# A nanobody against a Capnocytophaga GLPGLI family protein, change by change

The starting design is a 122-residue nanobody that sits against a GLPGLI family protein from Capnocytophaga, using both its CDR loops and one face of its framework.

Target sequence: MNRNLLSLLFFIISLSAFSQNYQVIYKTEVNINNLKNIKDPIIKNNVESKLKAKRSHRFQLLVAGDKAVYSFYEQMLPEGIQLPKVERFYYKGNQVIAEREGVFVKYDLNHHQWTITDDSVTINGYVCYRAFTKRPHLIEALGDEEQEMEAWFCPDFPVKYGPEDFFGLPGLVLVARTKGATSSLVVEKIIPLKSAPQLKFPKIDKTFTPEEYKVFVNKEVNEFLEKLK

Starting nanobody: EVQLVESGGGLVQPGGSLRLSCAASGFTFSFYYMSWVRQAPGKGLEWIGRIYPDGTTKYNPSLESLVTISRDNSKNTLYLQMNSLRAEDTATYYCARRDPDDPRGRISGIYWGQGTTVTVSS

Predicted structure:
């Protein structure tokens, strides 16, 4: 086998699969069948307004090689629609830091125990595979055991990134959903960039482990309920 | 405005029965799974169980034989039936709703009632 031809094939395959720098735009897809069953007109109007706002939300993942930032994409927010409360995710090396309601939680990129299946679908021209996992529920007082997560990931983008908590798969996550949710995060477009985008990393002085964050959240719930007494 | 209001608490004798209610308003009750939680004086929170929109239930195994959770979607009301009450069942009882738009269980996606107090005393 010709070494130069094999090297060229690897190089061509790598270039055709992805650039090192790109922007991913995600949108919220919402199940509207729930609206037909709402009888109270005030509640129905409030739900319709909330779903309309949710459909206008866009999220971005800015990828600069082995670093990335996931955040709300404010530039696409229609006039008059309120900025949602969203988490941010900062990828560097083998770690991702989630900014969760004023605190930072650090995860290993391999934190999730994904089950990858042979199910495939083409999304935006890319062949994607279905994976699923379960993650622990944070709040012990609710007795929930685990939440099922489902993702469709594309190996043509060989990164372990995705929207929100949907990270750690051997390819970019293009579709992400939690079982029982009324909406999904779905890729809208992937835009190659000519140069590395500037990534906005905050100054992070202290992080929680996932276990420490669970303790913190449950302490807050206890304090909130004590205040109700 | 979303409201959860528990009622039906009070003083009951050991061995007695009591039914608590949680009246829900300001949201589409039939879309949510609902939970009951209790906190005895000086103790941590204890999950009692939950009920899904379709009426199926899941209970804390240690309480499963003592309690029954039901819902009436036409009345926007959640119920907790408790039987064979003991002193250790003295607690404040809360109902809770999780936001289906935040299925990952974030704190801000959970709404709590104010609680109703049950005292089991002879």
């Amino acid at each position: 086998m010709n070494r130069n031809l094999l090297s060229l094939l690897f190089f061509i395959i790598s270039l055709s699969a992805f650039s090192q720098n790109y922007q991913v735009i995600y949108k919220t897809e919402v199940n509207i069948n729930n609206l037909k069953n709402i009888k109270d007109p005030i509640i129905k109007n409030n739900v319709e307004s909330k779903l309309k706002a949710k459909r206008s939300h866009r999220f971005q993942l800015l990828v600069a090689g082995d670093k990335a930032v996931y955040s709300f994409y404010e530039q696409m927010l229609p006039e008059g629609i309120q900025l949602p409360k969203v988490e941010r995710f900062y990828y560097k090396g083998n770690q991702v830091i989630a900014e969760r309601e004023g605190v930072f939680v650090k995860y290993d990129l391999n934190h999730h125990q994904w089950t990858i299946t042979d199910d495939s679908v083409t999304i935006n021209g890319y062949v994607c595979y279905r994976a699923f996992t379960k993650r622990p529920h944070l709040i012990e007082a609710l007795g929930d055991e685990e939440q099922e997560m489902e993702a469709w990931f594309c190996p043509d983008f060989p990164v372990k990134y995705g929207p929100e908590d949907f990270f750690g798969l051997p390819g970019l996550v293009l579709v992400a959903r939690t079982k029982g949710a009324t909406s999904s995060l779905v890729v809208e477009k992937i835009i190659p960039l000519k140069s590395a985008p500037q990534l906005k990393f905050p100054k992070i002085d202290k992080t929680f482990t996932p276990e420490e964050y669970k303790v913190f959240v449950n302490k807050e719930v206890n304090e909130f309920l004590e205040k109700l007494k | 405005e979303v409201q959860l209001v528990e009622s039906g608490g009070g003083l009951v004798q050991p061995g007695g029965s009591l039914r608590l209610s949680c009246a829900a308003s300001g949201f589409t009750f039939s879309f949510y799974y609902m939970s009951w939680v209790r906190q005895a004086p000086g103790k941590g929170l204890e999950w009692i169980g939950r009920i899904y929109p379709d009426g199926t239930t899941k209970y804390n195994p240690s309480l499963e034989s003592l309690v029954t959770i039901s819902r009436d979607n036409s009345k926007n009301t959640l119920y907790l039936q408790m039987n064979s009450l003991r002193a250790e069942d003295t607690a404040t009882y809360y109902c809770a709703r999780r936001d289906p738009d935040d299925p990952r269980g974030r704190i801000s996606g959970i709404y709590w009632g104010q609680g109703t107090t049950v005292t089991v005393s002879s």

Numbering runs sequentially along each chain and follows no antibody scheme. Every structure here, and every gain, loss or tie in binding, is a computational estimate rather than a measurement.

The nanobody's V37, L45, W47 and W112 gather around a target loop carrying A141 and L142, while its Y94 rests on the target's helical L225. CDR2 meets the target's acidic D144 and E145, CDR1 touches target I38, and CDR3 spreads between target K54 and E101. Each mutant below is made from the best design so far and compared with it.

## Around the target's L142 and D144

In CDR1, S35 only grazes target L142, and in CDR2, K58 forms a salt bridge with target E145. Is the nanobody a worse binder after S35R+K58S? No, it is predicted to bind about the same, so the starting design stays.

R35 lies against target L142 and pairs with D144, while S58 makes no lasting contact. One salt bridge may simply be standing in for another.

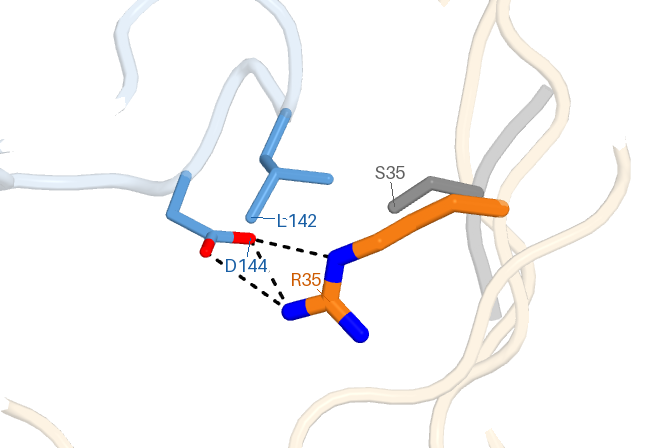
S35R beside target L142 and D144, with the old side chain in gray, the new one in orange and the target's residues in blue. These views use one predicted model apiece and draw its polar contacts as dashes; a bond that most other predictions lack is treated as absent in the text.

The nanobody's R50 pairs with target D144 and hydrogen bonds to the backbone of L142 and G143, while A96 in CDR3 just brushes that same leucine. What happens to binding if we go with R50K+A96I? It is predicted to get weaker.

K50 keeps the salt bridge but loses the backbone bonds, and I96 adds no real contact. Lysine probably cannot reproduce the hydrogen bonding of arginine's broad tip, though the bulkier I96 could also contribute.

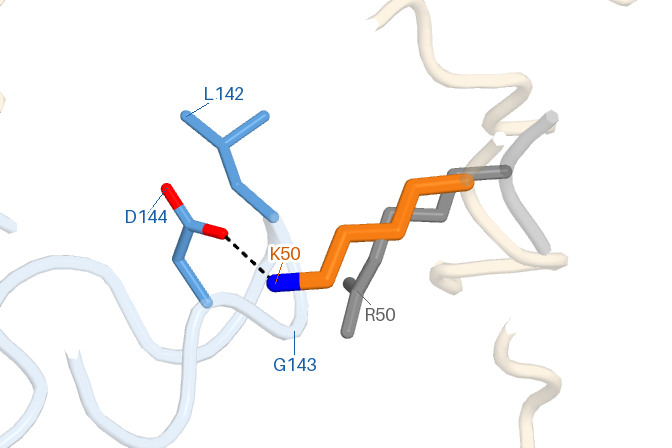
R50K with target L142, G143 and D144.

## Along CDR3, with CDR1 alongside

In CDR3, G105 hardly reaches target I139, and R106 forms a salt bridge with target E101. Is complex formation favored or disfavored by G105Q+R106Y? Neither: predicted binding is about the same, and the pair is not kept.

Q105 rests on target L138 and hydrogen bonds to Q147, while Y106 lies against target K85, E87 and E101. The added packing may roughly repay the lost charge pair.

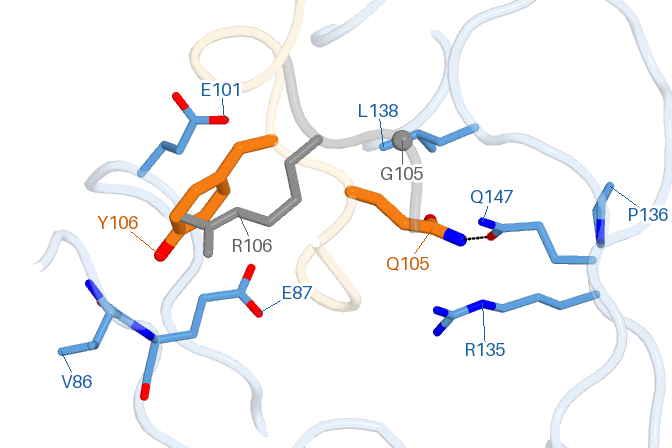
G105Q+R106Y among target residues including E87, E101, L138 and Q147.

F31 in CDR1 leans on target I38, and D101 in CDR3 pairs with target K54 and hydrogen bonds to T182. Is binding impaired by F31N+D101N? Yes, the prediction is that it is impaired.

This mutant cannot be placed on the target with confidence, so there are no new contacts to interpret. Losing an aromatic ring or the charge facing target K54 could each be costly.

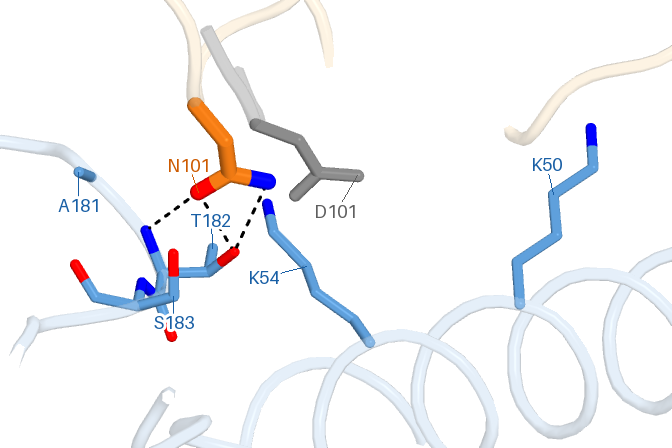
D101N with target K50, K54, T182 and S183.

Near the base of CDR3, R98 lies on target H137 and forms a salt bridge with D144. Does R98F make this a worse binder? Yes, it is predicted to bind worse.

F98 settles against target L142, while the nanobody's W112 loses its contact with that leucine. The rigid ring may be competing with existing packing while also giving up the salt bridge.

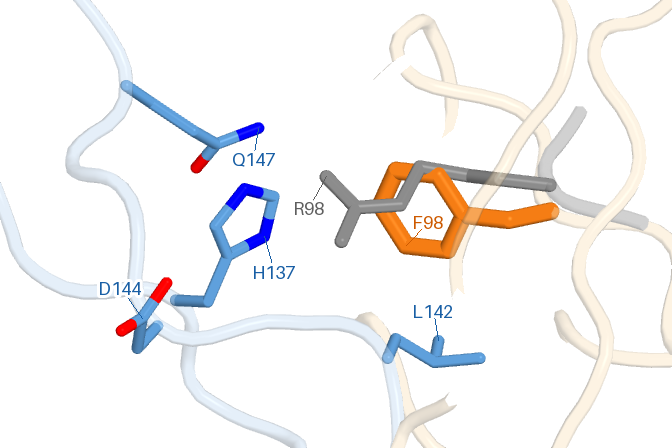
R98F with target H137, L142, D144 and Q147.

Y33 in CDR1 has no stable contact with the target, while S108 in CDR3 hydrogen bonds to target E101. What does Y33D+S108D do to binding? Nothing really; the computed result is roughly unchanged, and the starting design remains.

D33 also stays out of contact. D108 pairs with target K85 but sits near the negative E101, so attraction and repulsion plausibly cancel.

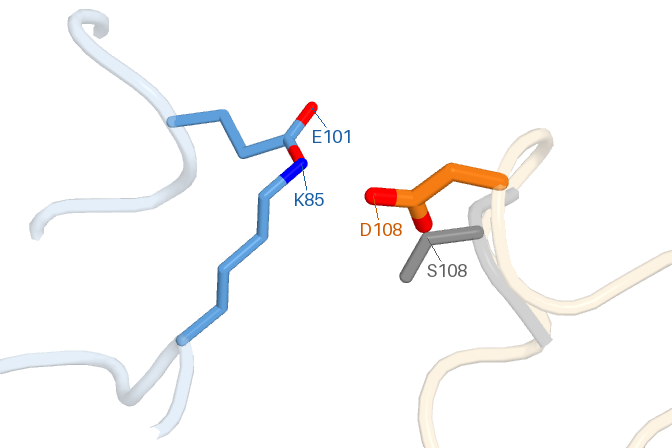
S108D with target K85 and E101.

T57 in CDR2 makes no lasting target contact, and the nanobody's R98 still engages target H137 and D144. Does T57I+R98Q favor or disfavor the complex? It is predicted to favor it, and this mutant becomes the best design so far.

I57 remains off the target, Q98 rests on target L142, and the nanobody's Y52 gains a hydrogen bond to target E145. F98 produced those contacts too, so they cannot be the whole explanation. Flexible, neutral glutamine may fit without displacing the nanobody's W112, although an indirect effect of I57 is possible.

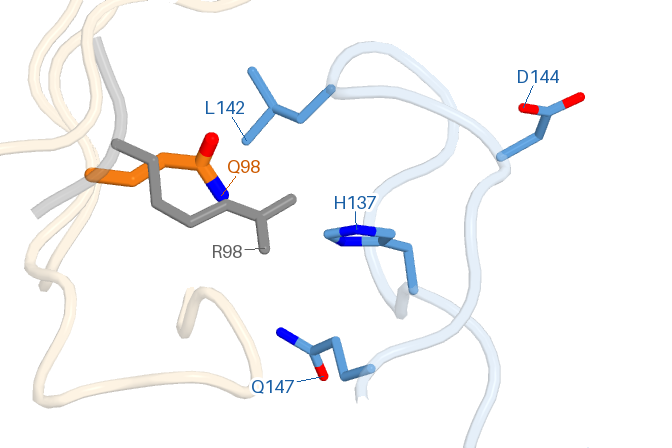
R98Q with target H137, L142, D144 and Q147.

In this design, the nanobody's D101 pairs with target K54 and hydrogen bonds to both backbone and side chains of T182 and S183. Its S108 bonds to target E101. Does D101L+S108H impair binding? Yes, predicted binding is far weaker.

L101 touches target K50, L51, K54 and T182, but its hydrocarbon side chain cannot make aspartate's polar bonds. H108 scarcely reaches target E101. Packing seems a poor substitute for these interactions, though the blame cannot be divided between the changes.

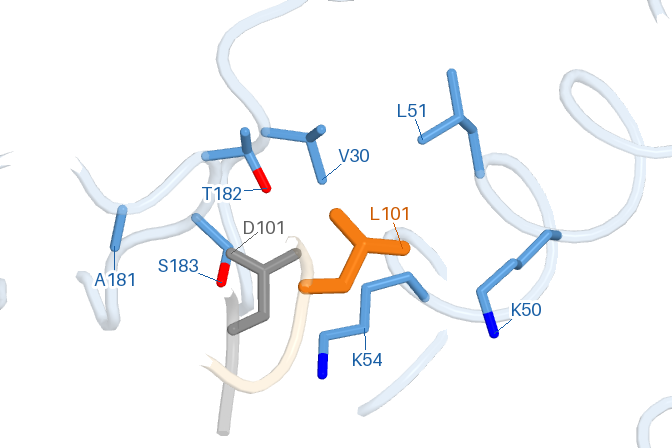
D101L among target residues including K50, L51, K54, T182 and S183.

## Where CDR2 and CDR3 meet the target's loops

The nanobody's R50 now pairs with target E145 and bonds to the backbone of L142. P100 in CDR3 only skims target G180, A181 and T182. Is the nanobody a worse binder with R50Y+P100S? No, it is predicted to bind better, and both changes are carried forward.

Y50 hydrogen bonds to target E145, and S100 to the backbone and side chain of target T182. The nanobody's F31 also shifts from target I38 onto I32, K50 and L51. Serine offers hydrogen bond donors that proline lacks, which may help seat the loop, but either change could drive the gain.

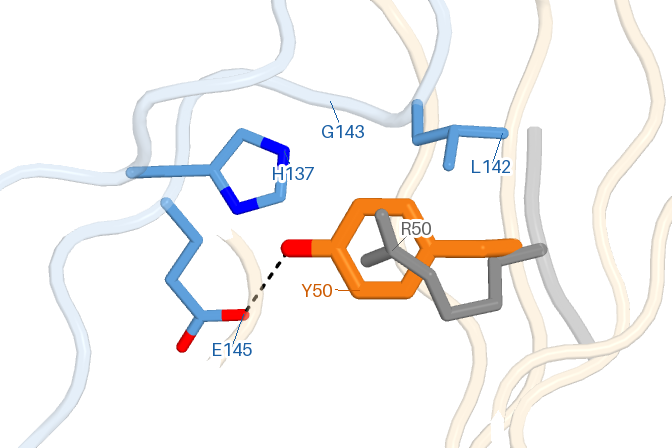
R50Y with target H137, L142, G143 and E145.

With Y50 bonded to target E145, R104 in CDR3 lies against target H137 and Q147, hydrogen bonding to the histidine. What happens if we go with Y50R+R104Q? Modelled binding gets weaker.

R50 regains its salt bridge to target E145, and Q104 rests on target R135 and L138. However, the nanobody's W47 comes off target D144, its Q98 comes off L142, and its S100 loses the bond to the T182 backbone. The new contacts may not be worth that disturbance.

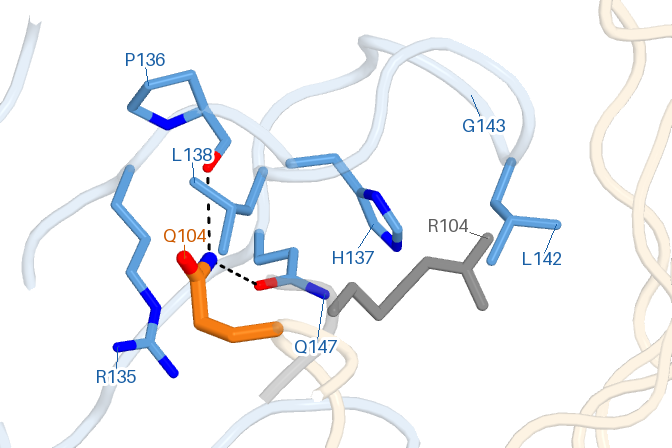
R104Q among target residues including R135, P136, H137, L138 and Q147.

The nanobody's Q98 sits against target L142. Is complex formation favored or disfavored by restoring arginine with Q98R? It is strongly disfavored in the prediction.

R98 still touches target L142 and adds hydrogen bonds to its backbone and to H137. Elsewhere, the nanobody's Y52, D99 and S100 lose polar links to target E145, K50 and the T182 backbone, respectively, and its R104 ends up near the target's positive R100 and R135. This lone change shows that glutamine is preferred in this setting, probably because accommodating arginine unsettles the surrounding loops.

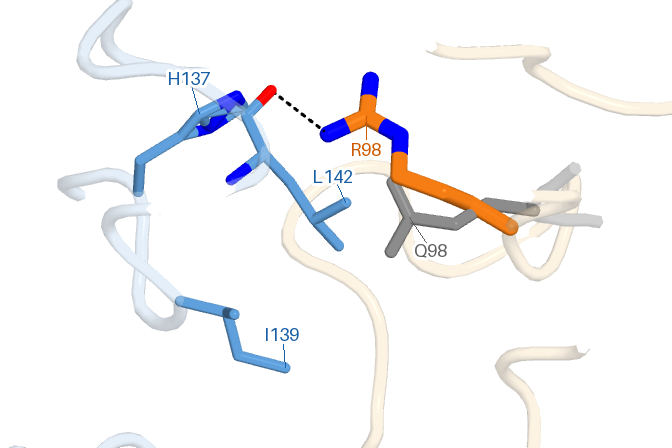
Q98R with target H137, I139 and L142.

The nanobody's Y50 hydrogen bonds to target E145, and I110 in CDR3 presses against target L142. Is binding impaired by Y50K+I110L? Yes, it is expected to suffer.

K50 bonds to the backbone of target L142 instead, and L110 touches target I139 and L142. The nanobody's W47, Q98 and S100 lose the same contacts as in the Y50R mutant. That shared pattern suggests tyrosine supports the wider interface, although neither mutant isolates it.

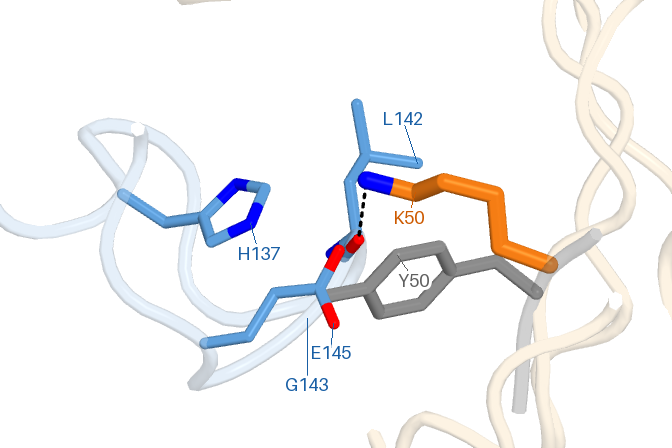
Y50K with target H137, L142, G143 and E145.

Y33 in CDR1 now rests on target G180, while the nanobody's R104 lies on target H137 and Q147. Does Y33L+R104Y leave us with a worse binder? Yes, it is predicted to bind far worse.

L33 makes no stable contact, and Y104 keeps arginine's packing without its hydrogen bond. The nanobody's F31 also slips off target L51 and K54, and its Y52 leaves G180. Y33 may brace these aromatic neighbors, but Y104 could share responsibility.

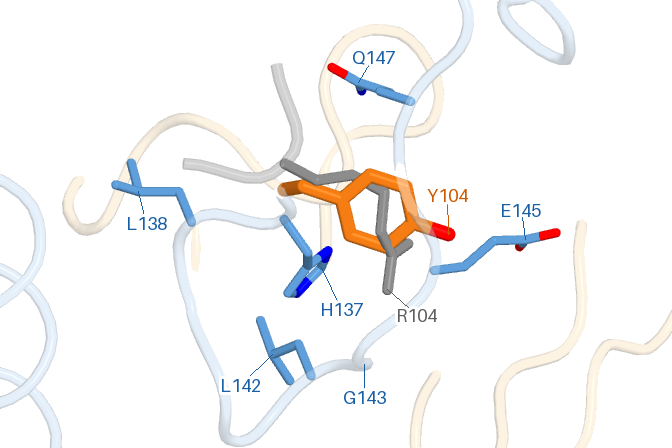
R104Y among target residues including H137, L138 and Q147.

That leaves the nanobody's R104 against target Q147 and still hydrogen bonded to H137. Is binding impaired by R104P? Not at all; predicted binding is enhanced, and the change is kept.

P104 nestles against target R135, L138 and Q147. Proline removes a positive charge near the target's R135 and may stiffen CDR3 in a useful shape. Glutamine and tyrosine also remove that charge, but each came with another change, so the roles of charge and shape remain unresolved.

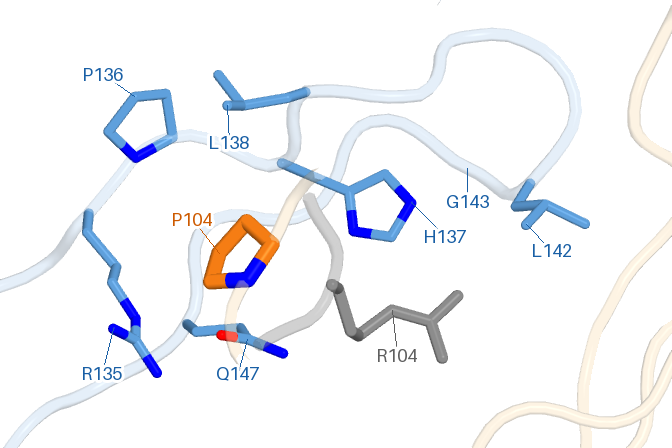
R104P among target residues including R135, H137, L138 and Q147.

## The whole interface

The best design overall carries R50Y+T57I+R98Q+P100S+R104P. It is predicted to bind far better than the starting design, and its interface is modelled with confidence.

Final nanobody: EVQLVESGGGLVQPGGSLRLSCAASGFTFSFYYMSWVRQAPGKGLEWIGYIYPDGTIKYNPSLESLVTISRDNSKNTLYLQMNSLRAEDTATYYCARQDSDDPPGRISGIYWGQGTTVTVSS

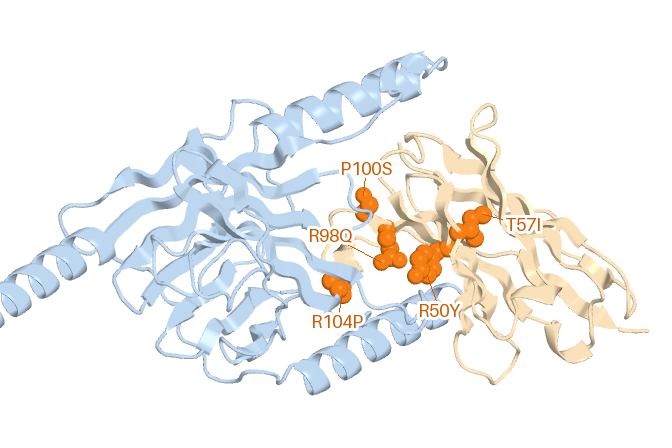
The final complex, with the target in pale blue, the nanobody in pale orange and the side chains that differ from the start as orange spheres.

The predictions favor a binder that surrounds the target's A141, L142 and nearby helix with hydrophobic side chains, here V37, L45, W47, Y94, I107, I110 and W112. Beside that patch, they favor neutral polar residues: glutamine at binder position 98 and, less cleanly established, tyrosine at 50 facing target E145.

Toward target K54, T182 and S183, the favored arrangement is an aspartate at binder position 101, a small hydrogen bonding serine at 100 and an aromatic ring at 31, though all that evidence comes from paired changes. Near target R135 and L138, proline is the preferred residue at binder position 104.

The predictions argue against arginine or phenylalanine at binder position 98 and, more tentatively, against lysine at 50 or removing the charge at 101. The target's D144 and E145 make positive side chains tempting, but in these models a new salt bridge or hydrogen bond is a poor trade when it costs the contacts around it.